Side-chain replacements in an antibody Fv modelled against a type I restriction endonuclease R subunit

The target was a bacterial protein annotated as a type I EcoRI R subunit/type III restriction endonuclease, possibly a single domain of it. All structures and binding effects were computed, not measured.

Target sequence: MSYSEFTINDLRDKFNIVIKEVETVVSPFETIQPSELLKETLKENIPLALGIDTEKARSELIVIPVLVEIRKLNNRQISLFSGTDLTVDKEKGLNGVCDFILSHSPEQMFLNAPIFTLVEAKNDNIKSGIPQCIAEMIASQLFNQKRNNSIPCIYGAVTTGSIWKFLKLQDNQVSVEMLEHFIENIESILGILMQIVRTTAPQI

Starting Fv: VH: EVQLQQSGPELEKPGASVKISCMASGYTFTDYAMNWVKQSNGKSLEWIGNIFPDEGDARYNQKFKDKATLTVDKSSSTAYMQLKSLTSEDSAVYYCARPLGLLSSPFTMGYWGQGTSVTVSS VL: DIVMTQSPATLSVTPGDRVSLSCRASQSIGQNLHWYQQKSHESPRLLIKYAKESVIPSRFSGSGSGSDFTLSINSVEPEDVGVYYCQNVYTGGTTFGSGTKLEIK

Modelled complex:
């Protein structure tokens, strides 16, 4: 079993998770204006990604530019990984490649704790990505614990690039947004992601 | 049923060492951290450190890094804490404690041993 | 280290009273605070996690966020005698308050 094979019932049975449906996962937050570089990049890339319409195209052309912006907004003191293996417990099925991982470690060549956000890309069906995203969030929690670098909560997102839905894991509770966020309101998406960075930041 | 059974009371002389055991049962020992907590004068609680049995990696409160050593024996599902260079200030009750659930913070101590009294004479 | 300050140190009450125990953190910890009860000659017992989530259905409730937290007992019973500790679980380690001793008049 791997991250992509979990159902919601598997997650309840194996990890005793409780799903809570909420209007929003991050509130309050302040909007953040995108840089000129991000604006220009999305103007070029969104029509191209929508035309190609694969998970990979949406990831490469929309999702990664947004996440690179977040890393820049944090003075490159967080690390960003794409297509990286996260194997924590093969017996529990917590293994496989994650689309995107954000960590509060500034070390960019190797993944280190604390992981604070998992982003799962889909081409059209956000709901179908939720179980996989939750499994990856659970694995991230255990990854941090085993490295003595636990943080209070792990966030997640499932996105097509055009539409973003956020999740929060704390203890065994997973909060899932009922509302969606659209790339047309990129300032809100950036604001939410920056608030996640601040909320999960380690105390020194 | 989760159970943490600690070794019995210890009476030691200043300068000696003591090793306390905490035998776990009723769960998969390697899935959870094991914390150690000192209680002085029947009231003050201090976190000493914890250990993750599957990797054997221990973490310590800075105050105790030169006093305590945490180890495990996976085959017997037993955690150990050794206290060295004992002084009267080490006289206390010592607890082992496990997190409440798999996804809980390691510091959410849901299950506790019965405590081990260590007395360091004069 | 984050210092956890509990008040009062001792609270003498009559059975049936509603009481509140205070815990203050030296900096904001969000809701990353737990409450424990320790009766005489027993190990601590986790009552409340994350400021307000009950571990055991009971007469105990928790409230607060940031740096100020309260444990409430809506009707004190004789078996509630003991010491109550708050615990910071925010990051990097954990610290306990000095405790509030609850006793019956």
């Amino acid at each position: 079993m791997s991250y992509s094979e979990f159902t919601i019932n598997d997650l309840r049975d194996k990890f005793n998770i409780v799903i809570k449906e909420v209007e929003t996962v991050v509130s309050p937050f302040e909007t953040i204006q995108p840089s000129e570089l991000l604006k220009e990049t999305l103007k070029e890339n969104i029509p191209l990604a929508l035309g190609i319409d694969t998970e990979k195209a949406r990831s490469e052309l929309i999702v990664i530019p947004v996440l690179v912006e977040i890393r820049k907004l944090n003075n490159r003191q967080i690390s960003l990984f794409s297509g990286t293996d996260l194997t924590v417990d093969k017996e529990k099925g917590l293994n496989g490649v994650c689309d995107f991982i954000l960590s509060h470690s500034p070390e960019q060549m190797f993944l280190n704790a604390p992981i604070f956000t998992l982003v799962e890309a889909k081409n059209d069906n956000i709901k179908s990505g939720i179980p996989q995203c939750i499994a990856e969030m659970i694995a991230s929690q255990l990854f941090n614990q085993k490295r003595n670098n636990s943080i209070p909560c792990i966030y997640g997102a499932v996105t097509t690039g055009s539409i973003w839905k956020f999740l929060k894991l704390q203890d065994n509770q997973v909060s899932v947004e009922m509302l969606e966020h659209f790339i047309e309101n990129i300032e809100s998406i950036l604001g939410i992601l920056m608030q996640i960075v601040r909320t999960t930041a380690p105390q020194i | 049923e989760v159970q943490l059974q600690q070794s019995g009371p210890e009476l030691e002389k200043p300068g000696a060492s003591v090793k306390i055991s905490c035998m776990a049962s009723g769960y998969t020992f390697t899935d959870y951290a094991m914390n150690w907590v000192k209680q002085s004068n029947g009231k003050s609680l201090e976190w000493i450190g914890n250990i993750f049995p599957d990797e054997g990696d221990a973490r310590y409160n800075q105050k105790f890094k030169d006093k305590a050593t945490l180890t495990v024996d996976k085959s017997s599902s037993t955690a150990y804490m050794q206290l060295k260079s004992l002084t009267s200030e080490d006289s206390a009750v010592y607890y082992c404690a496990r997190p409440l659930g798999l996804l809980s913070s390691p510091f959410t101590m849901g299950y506790w041993g019965q405590g081990t009294s260590v007395t360091v004479s004069s | 280290d984050i210092v956890m300050t509990q008040s009062p140190a001792t609270l003498s009450v009559t059975p049936g009273d509603r009481v509140s125990l205070s815990c203050r953190a030296s900096q904001s910890i969000g809701q990353n605070l737990h409450w424990y009860q320790q009766k005489s000659h027993e190990s601590p017992r986790l009552l409340i996690k994350y400021a307000k989530e009950s571990v055991i259905p009971s007469r105990f409730s928790g409230s607060g966020s940031g740096s100020d937290f309260t444990l409430s007992i809506n009707s004190v019973e004789p078996e509630d005698v003991g010491v109550y500790y708050c615990q910071n679980v925010y990051t990097g380690g954990t610290t306990f308050g000095s405790g509030t001793k609850l006793e019956i008049k």

Numbering is sequential along each chain. Binder residues carry the prefix VH or VL, and all others belong to the target.

The starting design sat against a largely helical surface. In CDR-H3, VH Leu102 packed on Phe15 and Lys92, and VH Leu103 on Ile138, Leu142 and Asp171, while backbone hydrogen bonds tied the loop to Gln141 and Gln145. In CDR-H2, VH Phe52 lay on Gln145 and Lys146, and VH Arg59 on Asn148. Salt bridges joined VH Asp31 to Lys92 and VL Lys49 to Asp171. This Fv was the first working design.

1. With VH S104K + VL T91N, the binder was predicted to bind far less tightly. VH Ser104 had made a backbone hydrogen bond with Gln145, whereas VL Thr91 only grazed Ser150. The mutant could not be docked reliably, so crowding by the long lysine remained a conjecture.

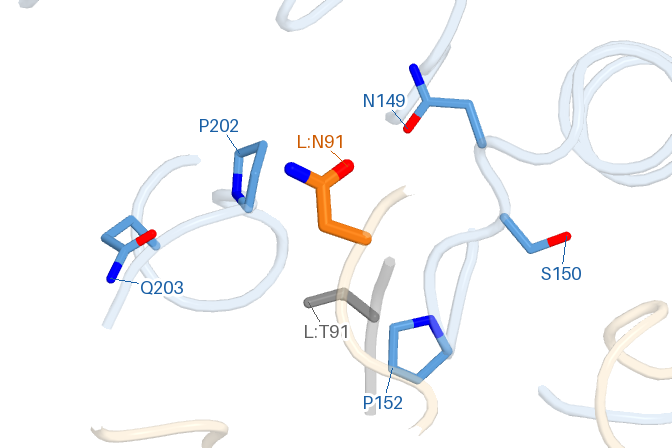
VL T91N near target Ser150, Pro152 and Gln203, with the old side chain gray, the new one orange and target residues blue. Dashes in these pictures mark polar contacts in a single prediction; some don't hold up in repeat predictions, and the text doesn't count them.

2. Against the working design, VH L102K + VL Y50Q lost heavily on predicted affinity. VH Leu102 had packed on Phe15 and Lys92, and VL Tyr50 on Asp171. No dependable pose emerged, but a positive charge beside Phe15 and Lys92 plausibly suited neither.

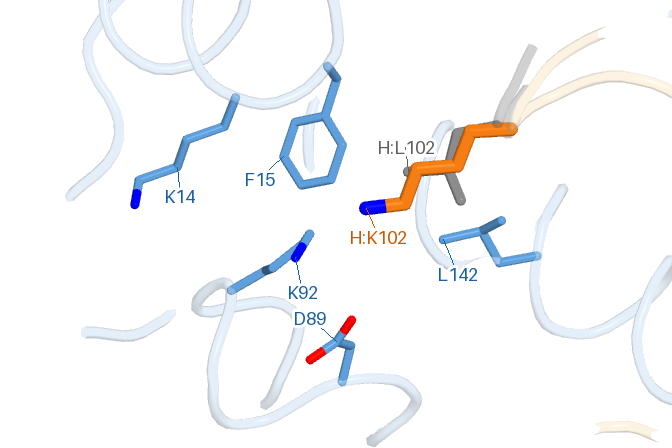
VH L102K near target Phe15, Lys92 and Leu142.

3. When modelled, VH F52S + VL Y50T appeared to enhance binding. VH Ser52 traded the ring's packing on Gln145 and Lys146 for a hydrogen bond to the Lys146 backbone, while VL Thr50 gave up the contact with Asp171. VH Asn50 and VH Asp57 gained hydrogen bonds with Asn148, and VH Glu55 met Lys146, although two CDR-H3 contacts with Gln145 lapsed. Removing the ring may have let CDR-H2 settle against this polar stretch. The pair was carried forward as the working design.

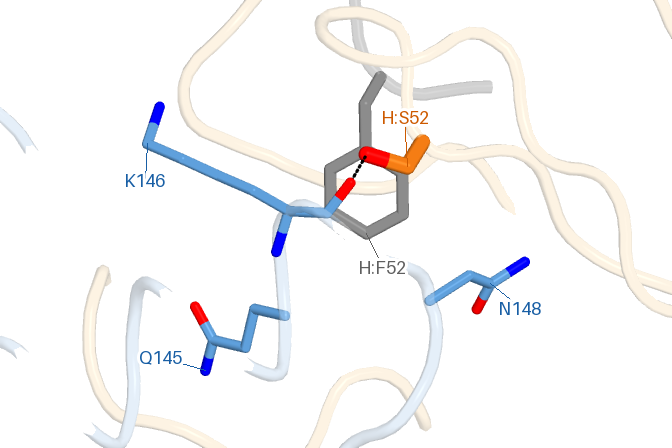
VH F52S beside target Gln145, Lys146 and Asn148.

4. Introducing VH P106G + VL G92Q severely compromised the computed affinity. VH Pro106 had come to rest on Ser150, a contact glycine lost, and VH Leu103 stopped packing on Gln141. VL Gln92 newly reached Pro202. Exchanging rigid proline for flexible glycine may have loosened CDR-H3.

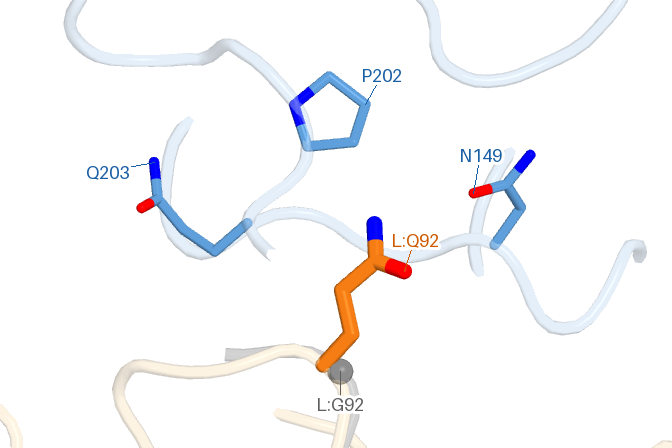
VL G92Q near target Asn149, Pro202 and Gln203.

5. Calculations indicated that VH I51V + VL K49Q disfavored complex formation. VH Val51 lost a marginal contact with Asn148, and neutral VL Gln49 could not maintain the salt bridge to Asp171. The hydrogen bonds from VH Asn50 and VH Ser52 also disappeared, so either chain could have been responsible.

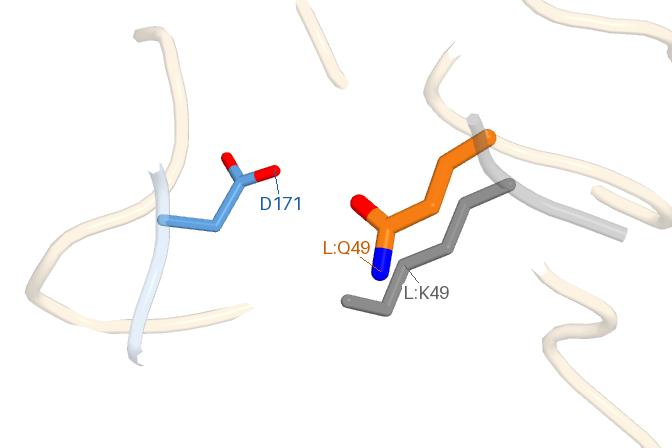
VL K49Q beside target Asp171.

6. The expected effect of VH A58W + VL Y90L on affinity was detrimental. VH Trp58 gained a backbone hydrogen bond with Asn148, and VL Leu90, like the tyrosine, only brushed Pro152. However, VH Asn50 and VH Ser52 lost their hydrogen bonds and VH Glu55 left Lys146, suggesting that the bulky indole disturbed CDR-H2.

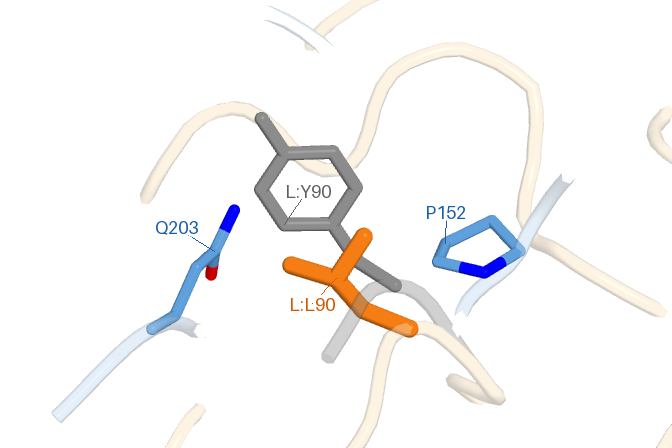
VL Y90L near target Pro152 and Gln203.

7. With VH D31E + D57Y + L103Q, predicted binding was much weaker. The original residues had engaged Lys92, Asn148 and the Ile138/Gln141/Leu142 patch, respectively. A polar amide would fit that largely hydrophobic patch poorly, but without a trustworthy pose the cause stayed uncertain.

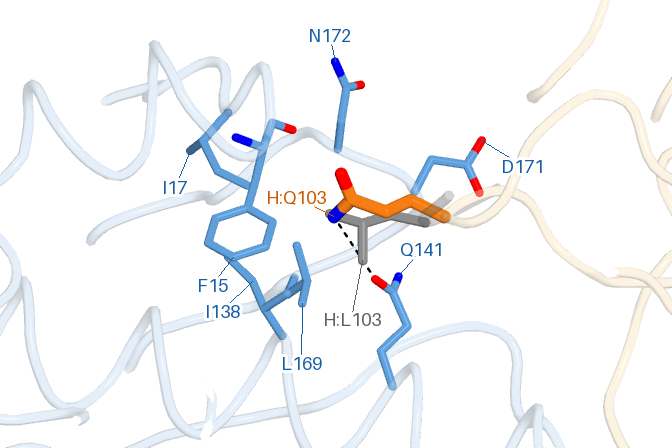
VH L103Q near target Phe15, Ile138 and Gln141.

8. Compared with the working design, VH T30A + D57T + VL T91S won on predicted affinity. VH Thr57 kept the backbone hydrogen bond with Asn148 and added packing against it, perhaps through its branched side chain. VH Glu55 switched from packing on Lys146 to a salt bridge with Arg147. VH Ala30 shed a faint contact with Lys146, and VL Ser91 packed on Gln203 as threonine had. Their individual contributions were unresolved, and all three entered the working design.

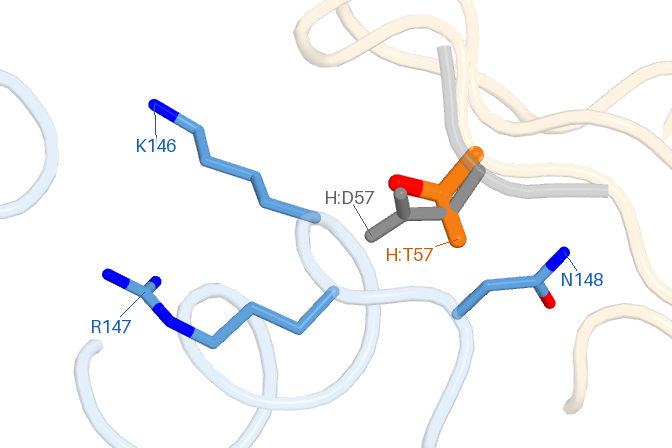
VH D57T beside target Lys146, Arg147 and Asn148.

9. In the model, VL Q31E + T50Y left binding essentially unaffected. VL Glu31, like the glutamine, made no lasting contact. The restored VL Tyr50 packed on and hydrogen-bonded to Asp171, yet brought no net gain. This hinted that VH F52S had mattered more in mutant 3. The working design kept VL Thr50.

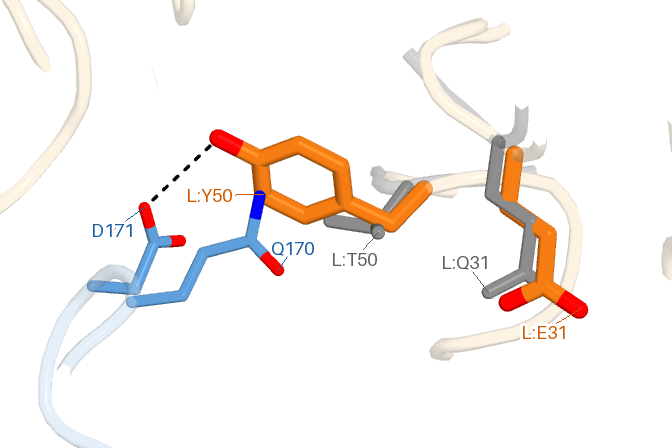
VL T50Y and VL Q31E near target Gln170 and Asp171.

10. Introducing VH R59L + P106F sharply reduced the predicted affinity. VH Arg59 had packed on Asn148 and hydrogen-bonded to its backbone, and the shorter, nonpolar leucine did neither. VH Phe106 lay on Gln145 instead of Ser150. The polar links from VH Asn50, VH Ser52 and VH Glu55 were lost too.

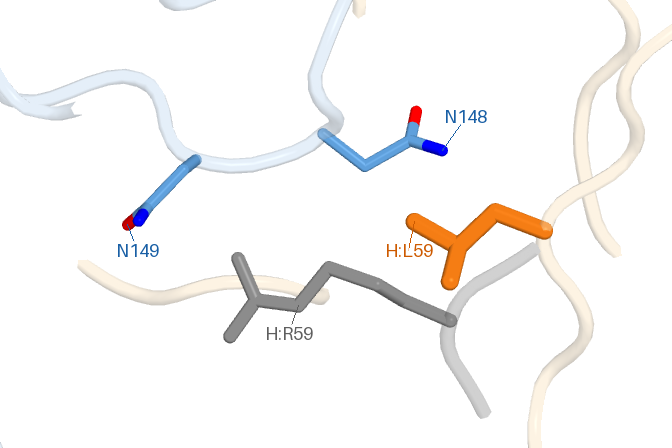
VH R59L near target Asn148 and Asn149.

11. By calculation, VH S52Q + L102F disfavored the complex. VH Gln52 packed on Lys146 but lacked serine's hydrogen bond. VH Phe102 retained the leucine's contacts with Phe15, Lys92, Leu142 and Gln145. The pose shifted, costing the VH Glu55 salt bridge and the hold of VH Thr57 on Asn148. Either larger side chain could have displaced the Fv.

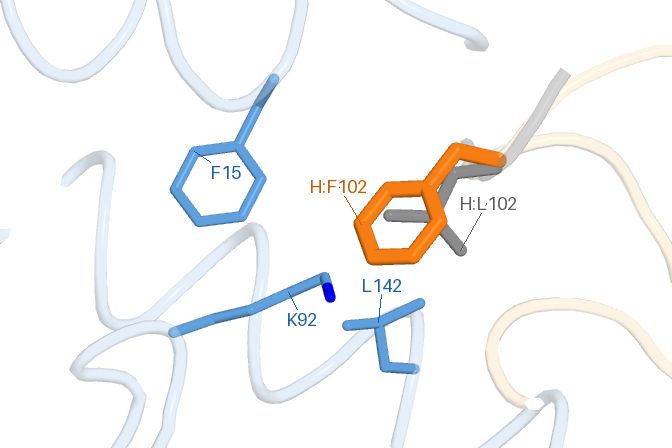
VH L102F beside target Phe15, Lys92 and Leu142.

12. The expected effect of VH L102Y + VL N32F was strongly detrimental. VH Tyr102 packed where leucine had but lost the backbone hydrogen bond with Gln145, while VL Phe32 firmed up a light contact with Pro152. VH Asn50, VH Ser52 and VH Glu55 lost polar links, possibly because the added bulk altered how the Fv sat.

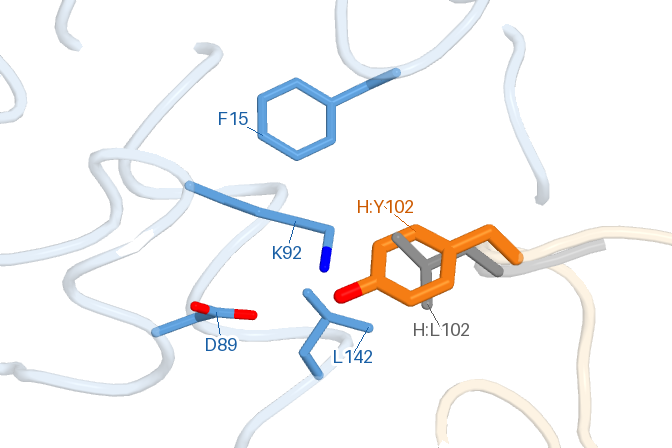
VH L102Y near target Phe15, Asp89, Lys92 and Leu142.

13. With VH S52D + L102W, the binder was predicted to hold the target far less tightly. No reliable pose was found. Aspartate would be a poor substitute for a hydroxyl donating a hydrogen bond to the Lys146 backbone, and tryptophan may have overfilled the leucine's site.

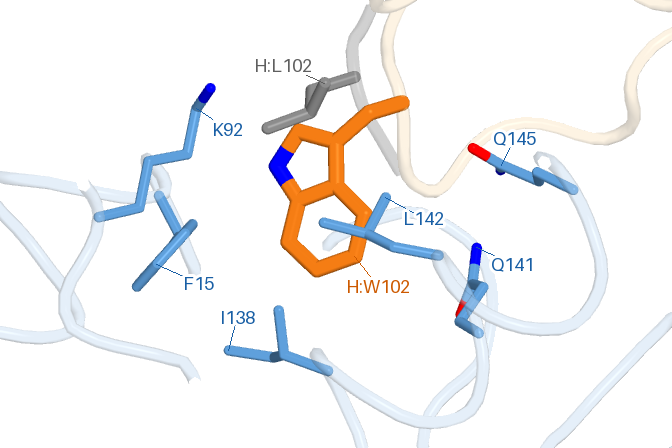
VH L102W, overlaid on the earlier design's pose, near target Phe15, Lys92 and Leu142.

14. Against the working design, VH T57N + L102Y lost on computed affinity. VH Asn57 kept the backbone hydrogen bond with Asn148 but not the packing. VH Tyr102 again lacked the bond with Gln145, and the salt bridge from VH Asp31 to Lys92 broke. Tyrosine thus seemed a poor fit, although it was never tested alone.

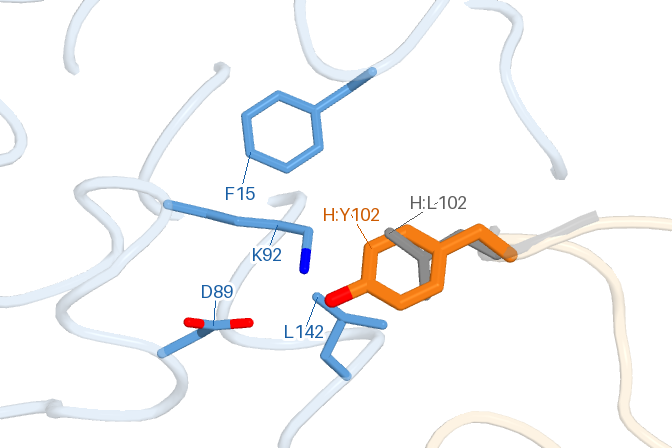
VH L102Y beside target Phe15, Asp89, Lys92 and Leu142.

15. As modelled, VL N32L + Y90R greatly impaired binding. VL Leu32 packed on Pro152, and VL Arg90 on Qln203's side of the interface, keeping the tyrosine's contact. These local contacts did not explain the decline, although VH Asn50 and VH Thr57 both loosened their hold on Asn148.

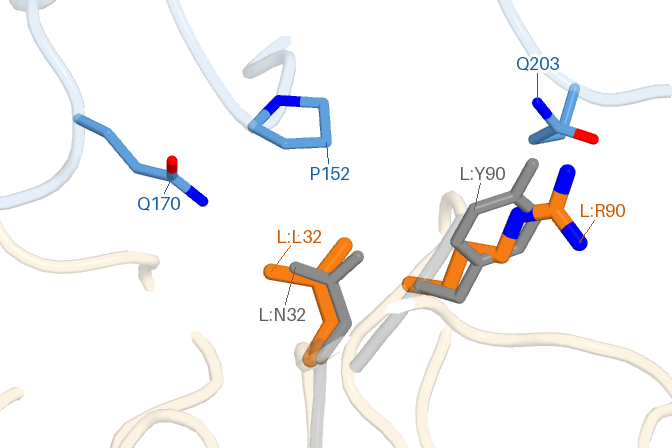
VL Y90R and VL N32L near target Pro152, Gln170 and Gln203.

16. Introducing VH D31K + T57N + R59Y badly compromised the predicted affinity. The first replacement reversed the charge facing Lys92, and the others altered two partners of Asn148. No credible pose resulted, so repulsion from Lys92 was only one possible cause.

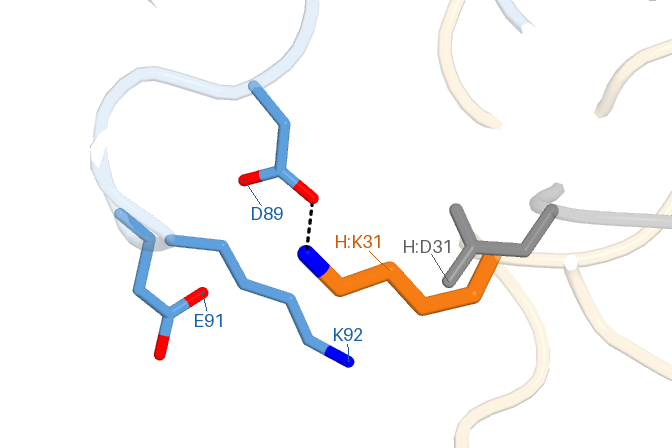
VH D31K near target Asp89, Glu91 and Lys92.

17. Calculations indicated that VL N32F + V89I was roughly neutral toward complex formation. VL Phe32 packed on Pro152 and Gln170, which asparagine had only skimmed, and VL Ile89, like valine, made no stable contact. VH Ser52 gained a hydrogen bond while VH Arg59 lost one. Tolerance of VL Phe32 here pointed toward VH Tyr102 as the liability in mutant 12. The working design was unchanged.

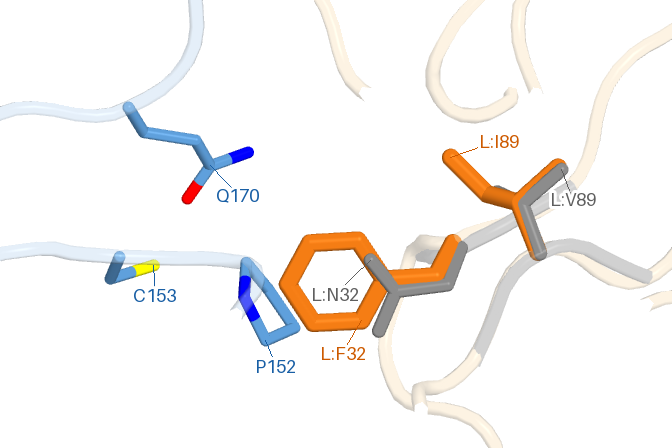
VL N32F and VL V89I near target Pro152, Cys153 and Gln170.

The best design overall was mutant 8, carrying VH T30A + F52S + D57T and VL Y50T + T91S. Its interface was modelled with confidence, and its predicted binding far exceeded that of the starting Fv.

Final Fv: VH: EVQLQQSGPELEKPGASVKISCMASGYTFADYAMNWVKQSNGKSLEWIGNISPDEGTARYNQKFKDKATLTVDKSSSTAYMQLKSLTSEDSAVYYCARPLGLLSSPFTMGYWGQGTSVTVSS VL: DIVMTQSPATLSVTPGDRVSLSCRASQSIGQNLHWYQQKSHESPRLLIKTAKESVIPSRFSGSGSGSDFTLSINSVEPEDVGVYYCQNVYSGGTTFGSGTKLEIK

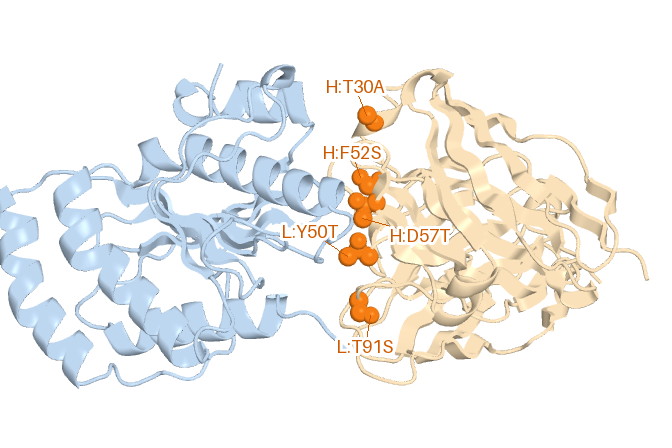
The final complex, with the target pale blue, the binder pale orange and side chains differing from the start as orange spheres.

Although no replacement was tested alone, the predictions favored a compact hydrophobic anchor beside a polar network. The anchor was leucine at VH 102 and 103, covering Phe15, Ile138 and Leu142, with CDR-H3 hydrogen-bonded to Gln141 and Gln145 and retaining VH Ser104 and VH Pro106. The network bound Lys146 through Asn148, using small hydroxyl side chains at VH 52 and 57, asparagine at VH 50 and arginine at VH 59. Complementary charges completed the interface: VH Asp31, VH Asp54 and VH Glu55 faced Lys92, Lys146 and Arg147, and VL Lys49 faced Asp171. Extra aromatic contact at VL 32 or 50 offered no predicted gain. The changes to avoid were aromatic or charged residues at VH 102, a polar residue at VH 103, bulk at VH 52, removal of the salt-bridging charges, and anything that loosened the hold of CDR-H2 on Asn148.